# Swapping side chains on a nanobody against PilT

The target is the twitching motility protein PilT from Actinomycetota, or possibly one domain of it: MTYLLDTHALVWALTAPEKLSARAREVITDLGNELAVSAASAWELSTKVRLGKWPEADLLLDGFAAHVRRLRAAPLAISIDDSLAAGRLAWVHRDPFDRMLVAQAASRGITIITMDRAIADYAVSTLW

The starting binder is a 117-residue nanobody: DVQLVESGGGVVQPGGSLRLSCVASGYTVGSLVVGWYRQAPGKEREKVAHILGKGMTFYADSAKGRFTISRDESKNTVYLQMNSLRPEDTAAYYCRAINIAEGKDYWGQGTLVTVSS

Predicted complex (target, then binder):
């Protein structure tokens, strides 16, 4: 099956796998599963580092694409259609990065690996 | 509680090699993101390399092909093997360890590397 990592799940998979739930860790390490990482996560991470909201993650910005490949995750680009879908979501949640992840996952019928309750409560498949 | 102690610096001729060590206490090094940084006199500190908890590595362009970062969990130590050293590698080298999940960021005191003939 194909799974989209949210940004925190990605960071934990790269740096602190013990922070993943046992279920998320099992899915991420199973070679029979396909993993995806959105360009939205790269954008979110670099933004939060610049704003001082997650300064510890600055190290991950260097070599980010190579680290994604070594997780065996496919990079997922943001299309115009993805962007329109994210903006149109009937969802009060304002975080544009979360909206992008949800839009991309919903349009592709894939599950998001996330512990974020706002995402899990919206009509999209999630796992944690 | 985490303490980082760097060692292995010294004076070496151009073309020589040194192996720097960063010994961690108070936490297992395998759970940390570890980077080596350097600062030459009058220059800003710059990243040289990093190693992630799963062993993934990154090298700055100035280090690529000459330096190797590695981890030995049995000794709770991260190494920087520096080969083909040049005078421009002269700097204080610092170990940085990060637990991103807990928001903890630790720096060692540094070890001096001098490359001169």
């Amino acid at each position: 099956m194909t799974y989209l990592l949210d940004t925190h799940a990605l960071v934990w998979a790269l740096t602190a796998p013990e922070k993943l739930s046992a279920r998320a860790r099992e899915v991420i390490t199973d070679l029979g599963n396909e993993l995806a990482v959105s360009a939205a996560s790269a954008w979110e991470l670099s933004t939060k580092v610049r704003l001082g909201k997650w300064p510890e993650a600055d190290l991950l910005l260097d070599g980010f694409a190579a680290h994604v490949r070594r997780l065996r995750a496919a990079p997922l680009a943001i299309s115009i259609d993805d962007s329109l879908a994210a903006g149109r979501l009937a969802w009060v949640h304002r975080d544009p990065f979360d909206r992008m992840l949800v839009a991309q996952a919903a349009s592709r019928g894939i599950t998001i690996i996330t512990m974020d309750r706002a995402i899990a409560d919206y009509a999209v498949s999630t796992l944690w | 509680d985490v303490q980082l102690v760097e060692s292995g610096g010294g004076v070496v001729q151009p073309g020589g090699s040194l192996r720097l060590s960063c010994v961690a206490s108070g936490y297992t090094v395998g759970s940390l993101v570890v980077g080596w940084y350097r600062q030459a006199p009058g220059k800003e500190r710059e990243k040289v390399a990093h190693i992630l908890g799963k062993g993934m590595t990154f090298y700055a362009d100035s280090a690529k092909g000459r330096f190797t970062i590695s981890r030995d969990e049995s000794k709770n130590t991260v190494y920087l093997q520096m080969n083909s050293l040049r005078p421009e590698d002269t700097a204080a080298y610092y170990c940085r360890a990060i637990n991103i999940a807990e928001g903890k960021d630790y720096w060692g005191q540094g070890t001096l590397v001098t490359v001169s003939s």

The site is mostly helical. It mixes hydrophobic target residues such as Leu14, Leu59 and Leu60 with acidic ones such as Glu56, Asp58 and Asp62. The nanobody meets it with its three binding loops, CDR1 to CDR3, and part of its framework. Numbering runs sequentially along each chain, without an antibody scheme.

Every structure and outcome here comes from computer prediction, and none from a lab measurement. Each round makes its swaps in the best binder design so far.

## Gly53Asn and Ile100Gly

Gly53 in CDR2 grazes the target's Leu14 and Thr15, while Ile100 in CDR3 rests against target Thr15, Trp54, Glu56 and Leu60. Where does this variant land relative to the starting design?

Far below it, by prediction. No reliable bound structure emerges, so there are no new contacts to inspect. Stripping away a hydrophobic anchor is a plausible cause, but either swap could be responsible. Both are dropped.

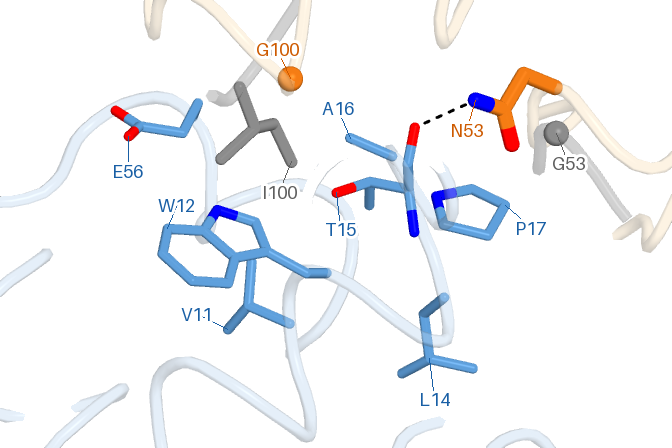
Ile100Gly and Gly53Asn near target Leu14, Thr15 and Glu56, with old side chains in gray, new ones in orange and target residues in blue. Here and below, any dashes link polar atoms that lie close in one sampled model; the discussion ignores those that don't recur across predictions.

## Gly103Lys

Gly103 in CDR3 only brushes the target's Glu56. Would lysine make the binder better?

Probably, yes, and by a large predicted margin. Lys103 lies against target Trp54 and Glu56. The binder's Ile100 leaves target Thr15 but gains Ala57 and a backbone hydrogen bond to Trp54, while binder Glu102 forms a salt bridge with target Lys19. A long, positive side chain likely suits this aromatic and acidic patch. The swap stays.

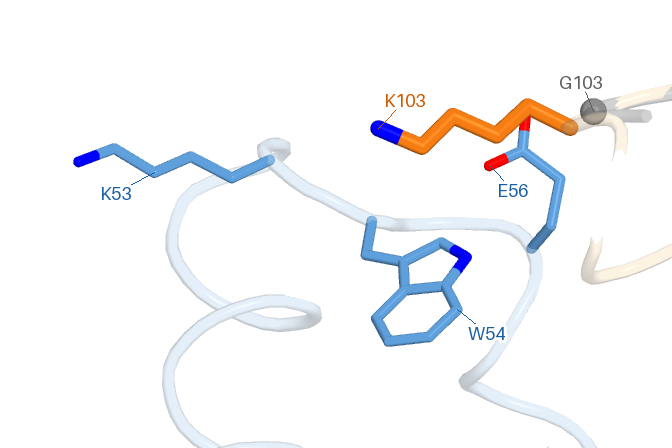
Gly103Lys beside target Lys53, Trp54 and Glu56.

## Lys54Asn and Ala101Met

Lys54 in CDR2 touches the target's Pro17, and Ala101 in CDR3 touches target Trp12 and Lys19. Can this variant out-bind the best design so far?

Yes, it is predicted to. Asn54 hydrogen-bonds to the target backbone at Ala13 and Leu14, and Met101 reaches target His8, Val11, Trp12 and Trp54, although binder Glu102 loses its salt bridge. Closer backbone pairing and fuller hydrophobic packing could each help. Both swaps carry forward.

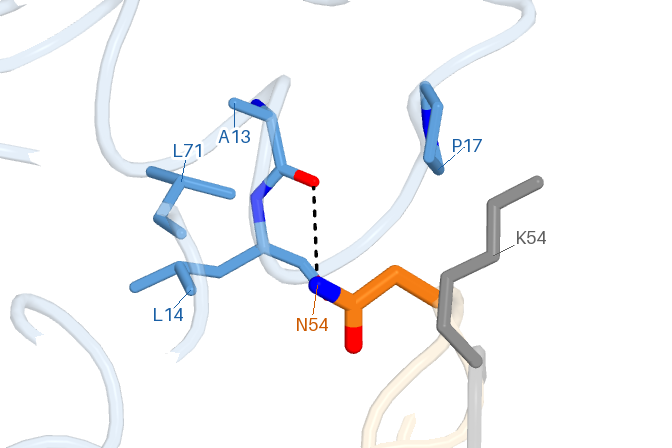
Lys54Asn among target Ala13, Leu14 and Pro17.

## Gly53Arg and Asn54Ser

The binder's Gly53 and Asn54 both hydrogen-bond to the target backbone, along the stretch from Ala13 to Thr15. How does this pair of swaps compare with the best design so far?

It is predicted to be far worse, with no dependable bound arrangement. Arginine may crowd the turn, or serine may fail to replace asparagine's bonding. Neither is kept.

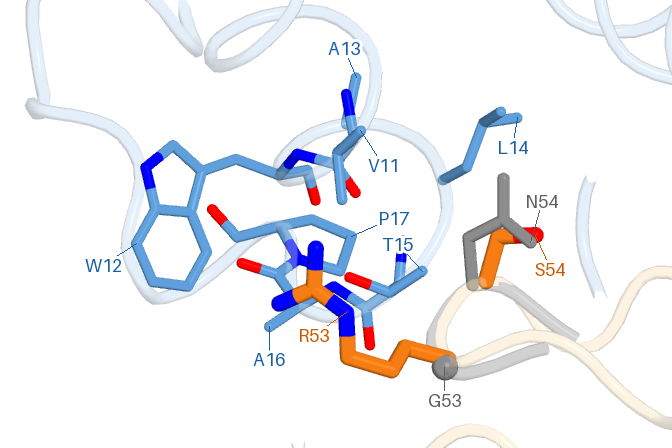
Gly53Arg and Asn54Ser laid onto the earlier design's pose, near target Ala13, Leu14 and Thr15.

## Phe58Trp and Asn99Ile

Phe58 in CDR2 lies against the target's Asp62 and Gly63, while Asn99 in CDR3 makes no consistent target contact. Would these swaps improve the binder?

Probably, yes: the prediction is better, and both are kept. Trp58 touches only target Asp62, and Ile99 still has no stable contact, so the contacts do not explain the gain.

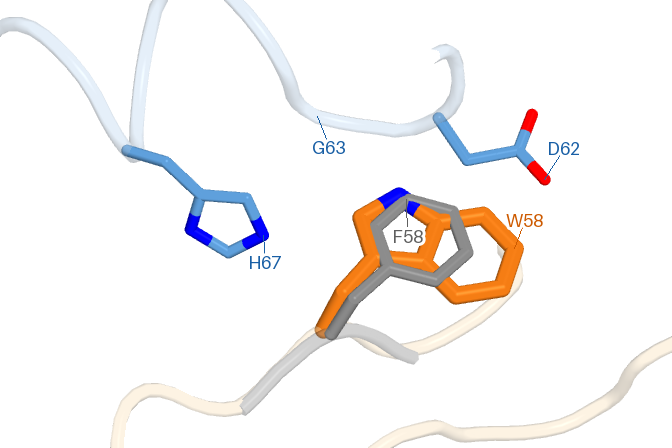
Phe58Trp near target Asp62, Gly63 and His67.

## Ser31Lys and Met101Asp

Ser31 in CDR1 hydrogen-bonds to the target's Glu18, and Met101 nestles among target His8, Val11, Trp12 and Trp54. Can this variant bind more tightly?

No, it ties in the prediction. Lys31 rests against target Glu18. Asp101 hydrogen-bonds to target His8, Trp12 and Trp54 and forms a salt bridge with Lys19, but sits near the like-charged Glu56. The new polar bonds may just offset that repulsion and the lost packing. Both swaps are set aside.

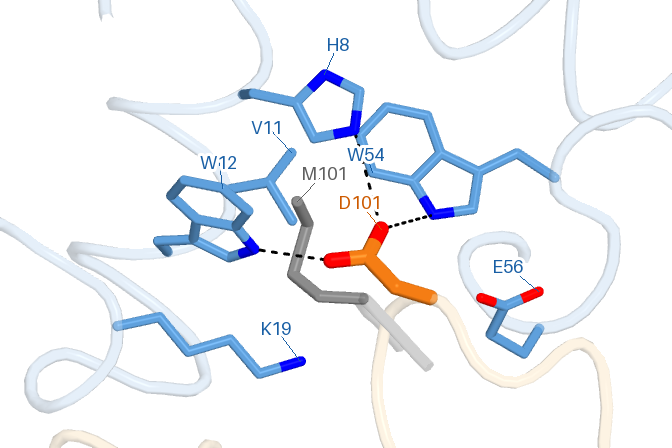
Met101Asp among target His8, Trp12, Lys19, Trp54 and Glu56.

## Ser31Asp

This swap also replaces the serine bonded to the target's Glu18. Where does the variant land?

On par with the best design so far, as computed. Asp31 gives up the hydrogen bond and puts a negative charge near target Glu18, which suggests that this contact matters little. Ser31 stays.

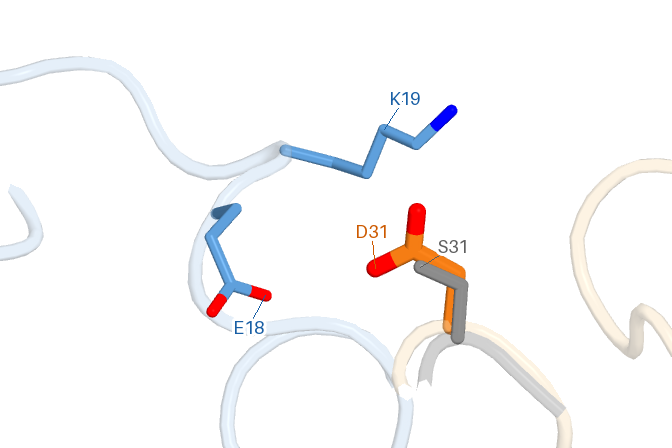
Ser31Asp near target Glu18 and Lys19.

## Gly53Asn

Gly53 sits lightly against the target's Leu14, Thr15 and Pro17. Would asparagine alone make the binder better?

Probably not; the prediction looks worse. Asn53 hydrogen-bonds to target Glu18 and the Thr15 backbone, but neighboring binder Asn54 loses its bonds to target Ala13 and Leu14. Glycine probably lets this turn hug the target, which fits the earlier rounds that replaced it. Gly53 stays.

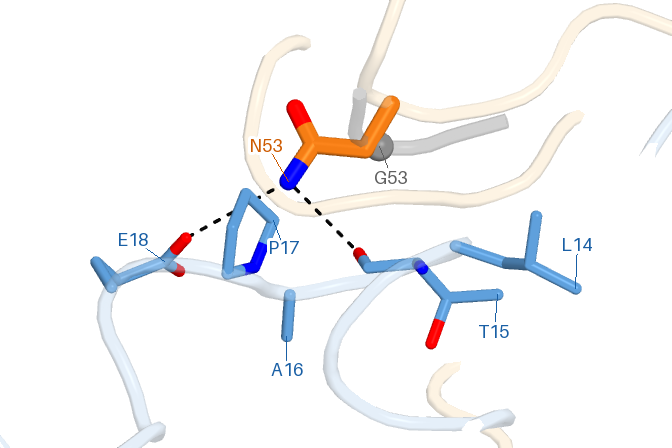
Gly53Asn near target Leu14, Thr15 and Glu18.

## Leu52Thr and Ile98Asn

Leu52 in CDR2 fits against the target's Leu14, Leu60 and His67, and Ile98 in CDR3 against target Glu56 and Leu59. Can this variant out-bind the best design so far?

No, it is predicted to fall far short. Thr52 trades that packing for a hydrogen bond to the target's Leu14 backbone, while Asn98 keeps the same neighbors. Polar side chains likely suit this leucine-rich surface poorly, though the two effects cannot be separated. Both are dropped.

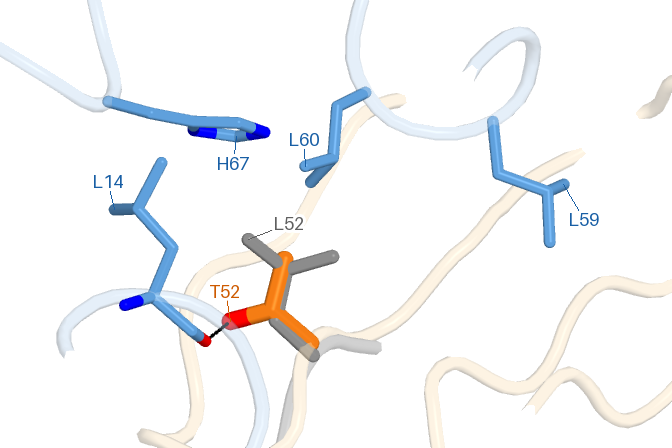
Leu52Thr near target Leu14, Leu60 and His67.

## Val33Met

Val33 in CDR1 contacts the target's Thr15 and Leu59. Where does methionine put the design?

About level in the prediction. Met33 also reaches target Leu60, but binder Ile100 shifts from that residue to target Thr15, so the packing may simply be redistributed. Val33 stays.

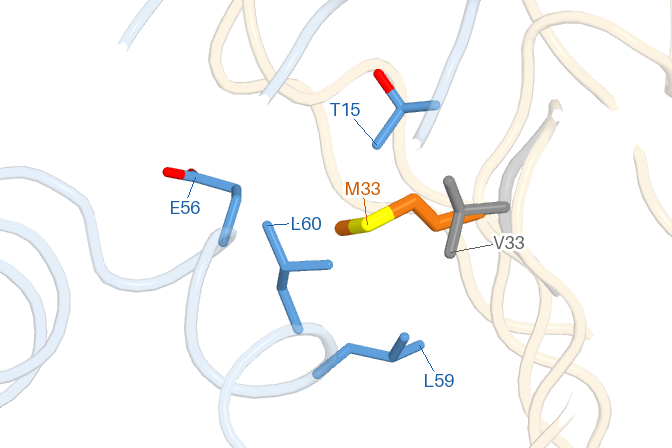
Val33Met near target Thr15, Leu59 and Leu60.

## Met101Phe and Lys103Arg

Met101 occupies the patch around the target's Trp12. Lys103 lies along target Trp54 and Glu56 and hydrogen-bonds to the Lys53 backbone. Would these swaps help?

Probably not; predicted binding looks unchanged. Phe101 keeps methionine's contacts, and Arg103 keeps lysine's while adding a salt bridge to target Glu56. Similar chemistry seems to do a similar job. Neither is adopted.

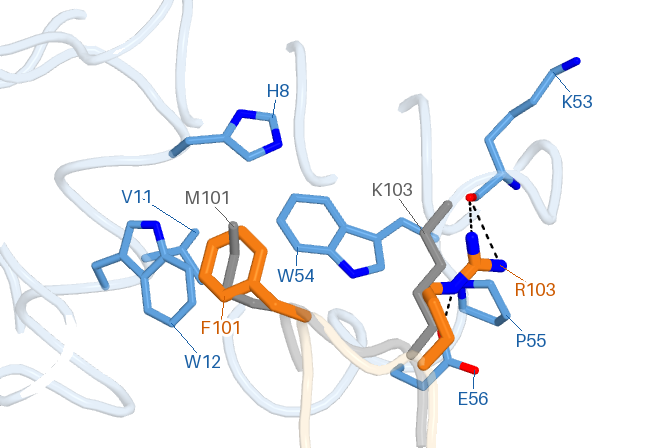
Met101Phe and Lys103Arg near target Trp12, Lys53, Trp54 and Glu56.

## Ile100Leu and Met101Leu

Ile100 touches the target's Val11, Trp54, Ala57 and Leu60 and bonds to Trp54 through the backbone, while Met101 spans target His8, Val11, Trp12 and Trp54. Can two leucines bind better?

No, the modelled variant falls short. Leu100 keeps the packing but loses the hydrogen bond, Leu101 reaches only target Trp12, and binder Lys103 slips off target Glu56. Shape appears to matter as well as hydrophobicity. Both swaps are dropped.

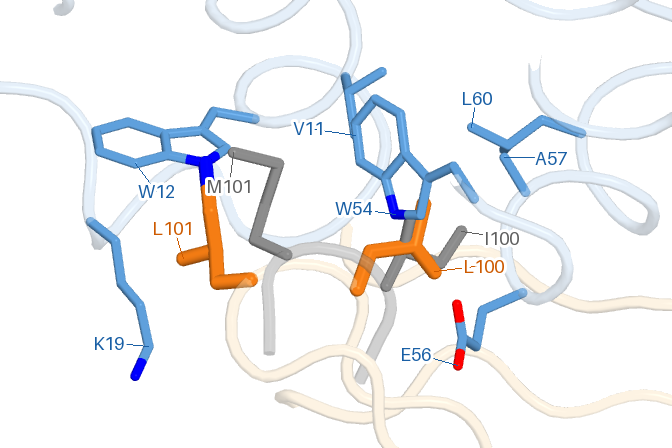
Ile100Leu and Met101Leu near target Val11, Trp12, Trp54 and Leu60.

## Gly35Tyr

Gly35, at the end of CDR1, just skims the target's Leu59. Where does the tyrosine variant land?

Far below the best design so far, by prediction. Tyr35 contacts target Leu59 and hydrogen-bonds to its backbone and to Asp62, but binder Val33, Lys47 and His50 all lose contacts with Leu59. The ring probably intrudes on space that leucine needs. The swap is dropped.

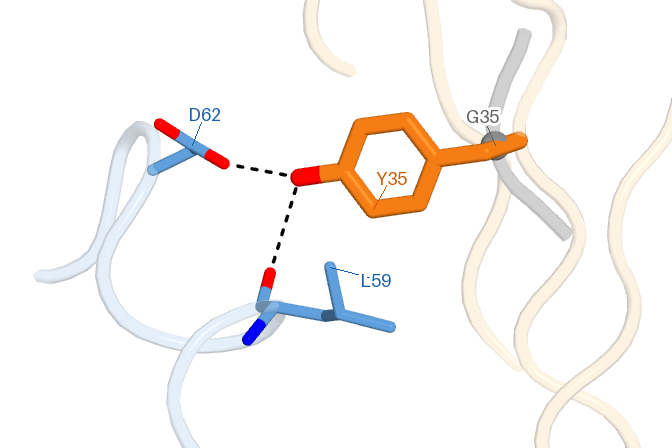
Gly35Tyr beside target Leu59 and Asp62.

## Gly35Asn

Would a smaller side chain, replacing the same glycine beside the target's Leu59, make the binder better?

Probably not; it is predicted to be far worse too. Asn35 touches target Leu59, but binder Arg96 loses its salt bridge to target Asp58, and binder Lys47 no longer packs against target Asp62. Even modest bulk seems to disturb the fit. Gly35 stays.

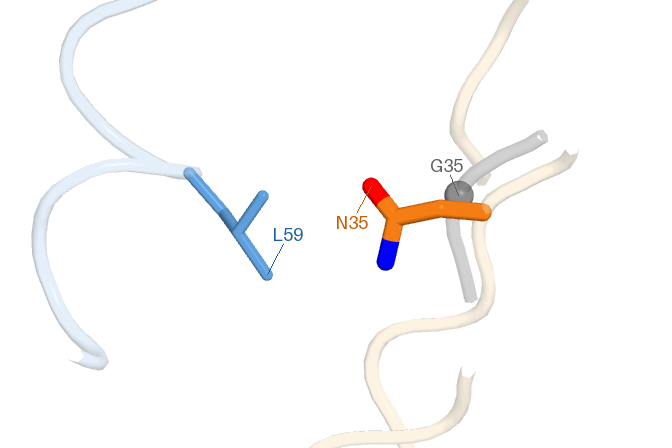
Gly35Asn beside target Leu59.

## Lys103Asn

Lys103 contacts the target's Trp54, Glu56 and the backbone of Lys53. Can asparagine out-bind it?

No, it falls short in the prediction. Asn103 touches only target Glu56, presumably lacking the reach and charge that lysine and arginine share. Lys103 stays.

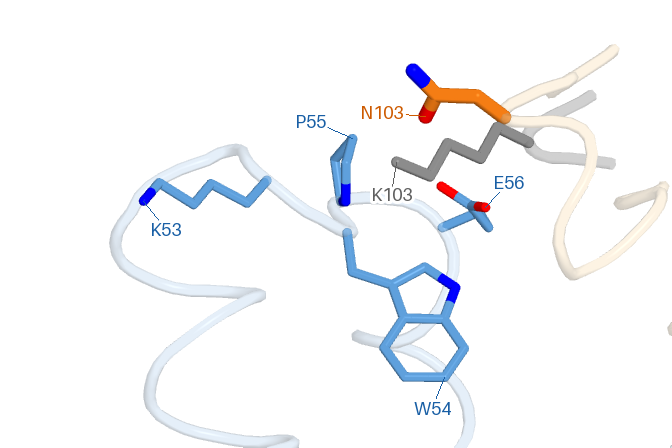
Lys103Asn near target Lys53, Trp54 and Glu56.

## Met56His

Met56 in CDR2 leans on the target's His67, Arg70 and Leu71. Where does histidine leave the design?

On par, as computed. His56 keeps those neighbors and hydrogen-bonds to target His67, while binder Asn54 loses its bond to target Ala13. The changes may cancel. Met56 stays.

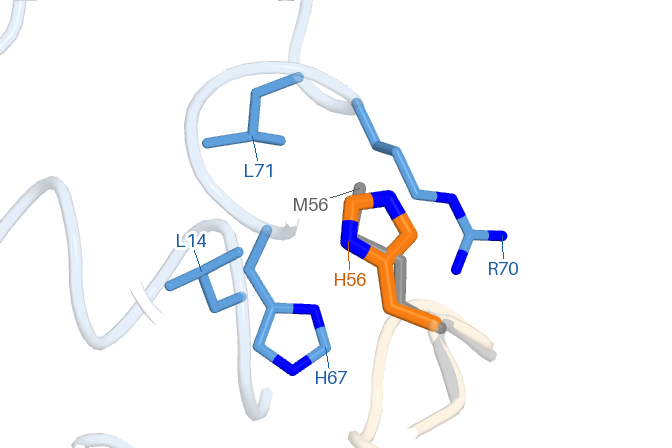
Met56His near target His67, Arg70 and Leu71.

## The best design

The best design overall carries Lys54Asn, Phe58Trp, Asn99Ile, Ala101Met and Gly103Lys. It is predicted to bind far better than the start, with a confidently modelled interface.

Its sequence is: DVQLVESGGGVVQPGGSLRLSCVASGYTVGSLVVGWYRQAPGKEREKVAHILGNGMTWYADSAKGRFTISRDESKNTVYLQMNSLRPEDTAAYYCRAIIIMEKKDYWGQGTLVTVSS

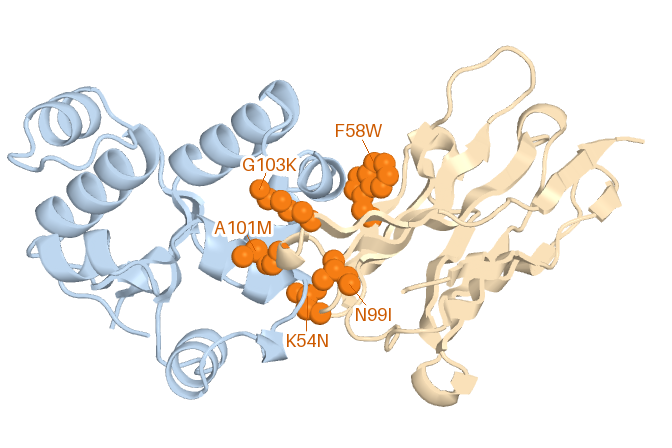
The final complex, with the target in pale blue, the binder in pale orange and side chains that differ from the start as orange spheres.

## What this target wants

The predictions favor hydrophobic binder residues, Leu52, Ile98 and Ile100, over the target's Leu14, Leu59 and Leu60. Binder position 103 wants a long, positive side chain beside target Trp54 and Glu56, the clearest gain from a single swap. Position 101 does well with methionine near target Trp12, though phenylalanine and aspartate hold level in paired swaps.

Around that core, binder Asn54 bonds to the target backbone, and binder Lys47 and Arg96 pair with target Asp62 and Asp58. Trp58 and Ile99 are favored together for unclear reasons, while binder positions 31, 33 and 56 tolerate the changes tried.

The predictions argue against replacing the binder's Gly35 or Gly53, shortening Lys103, or making its hydrophobic core polar. Extra hydrogen bonds do not appear to pay when they cost the close fit around them.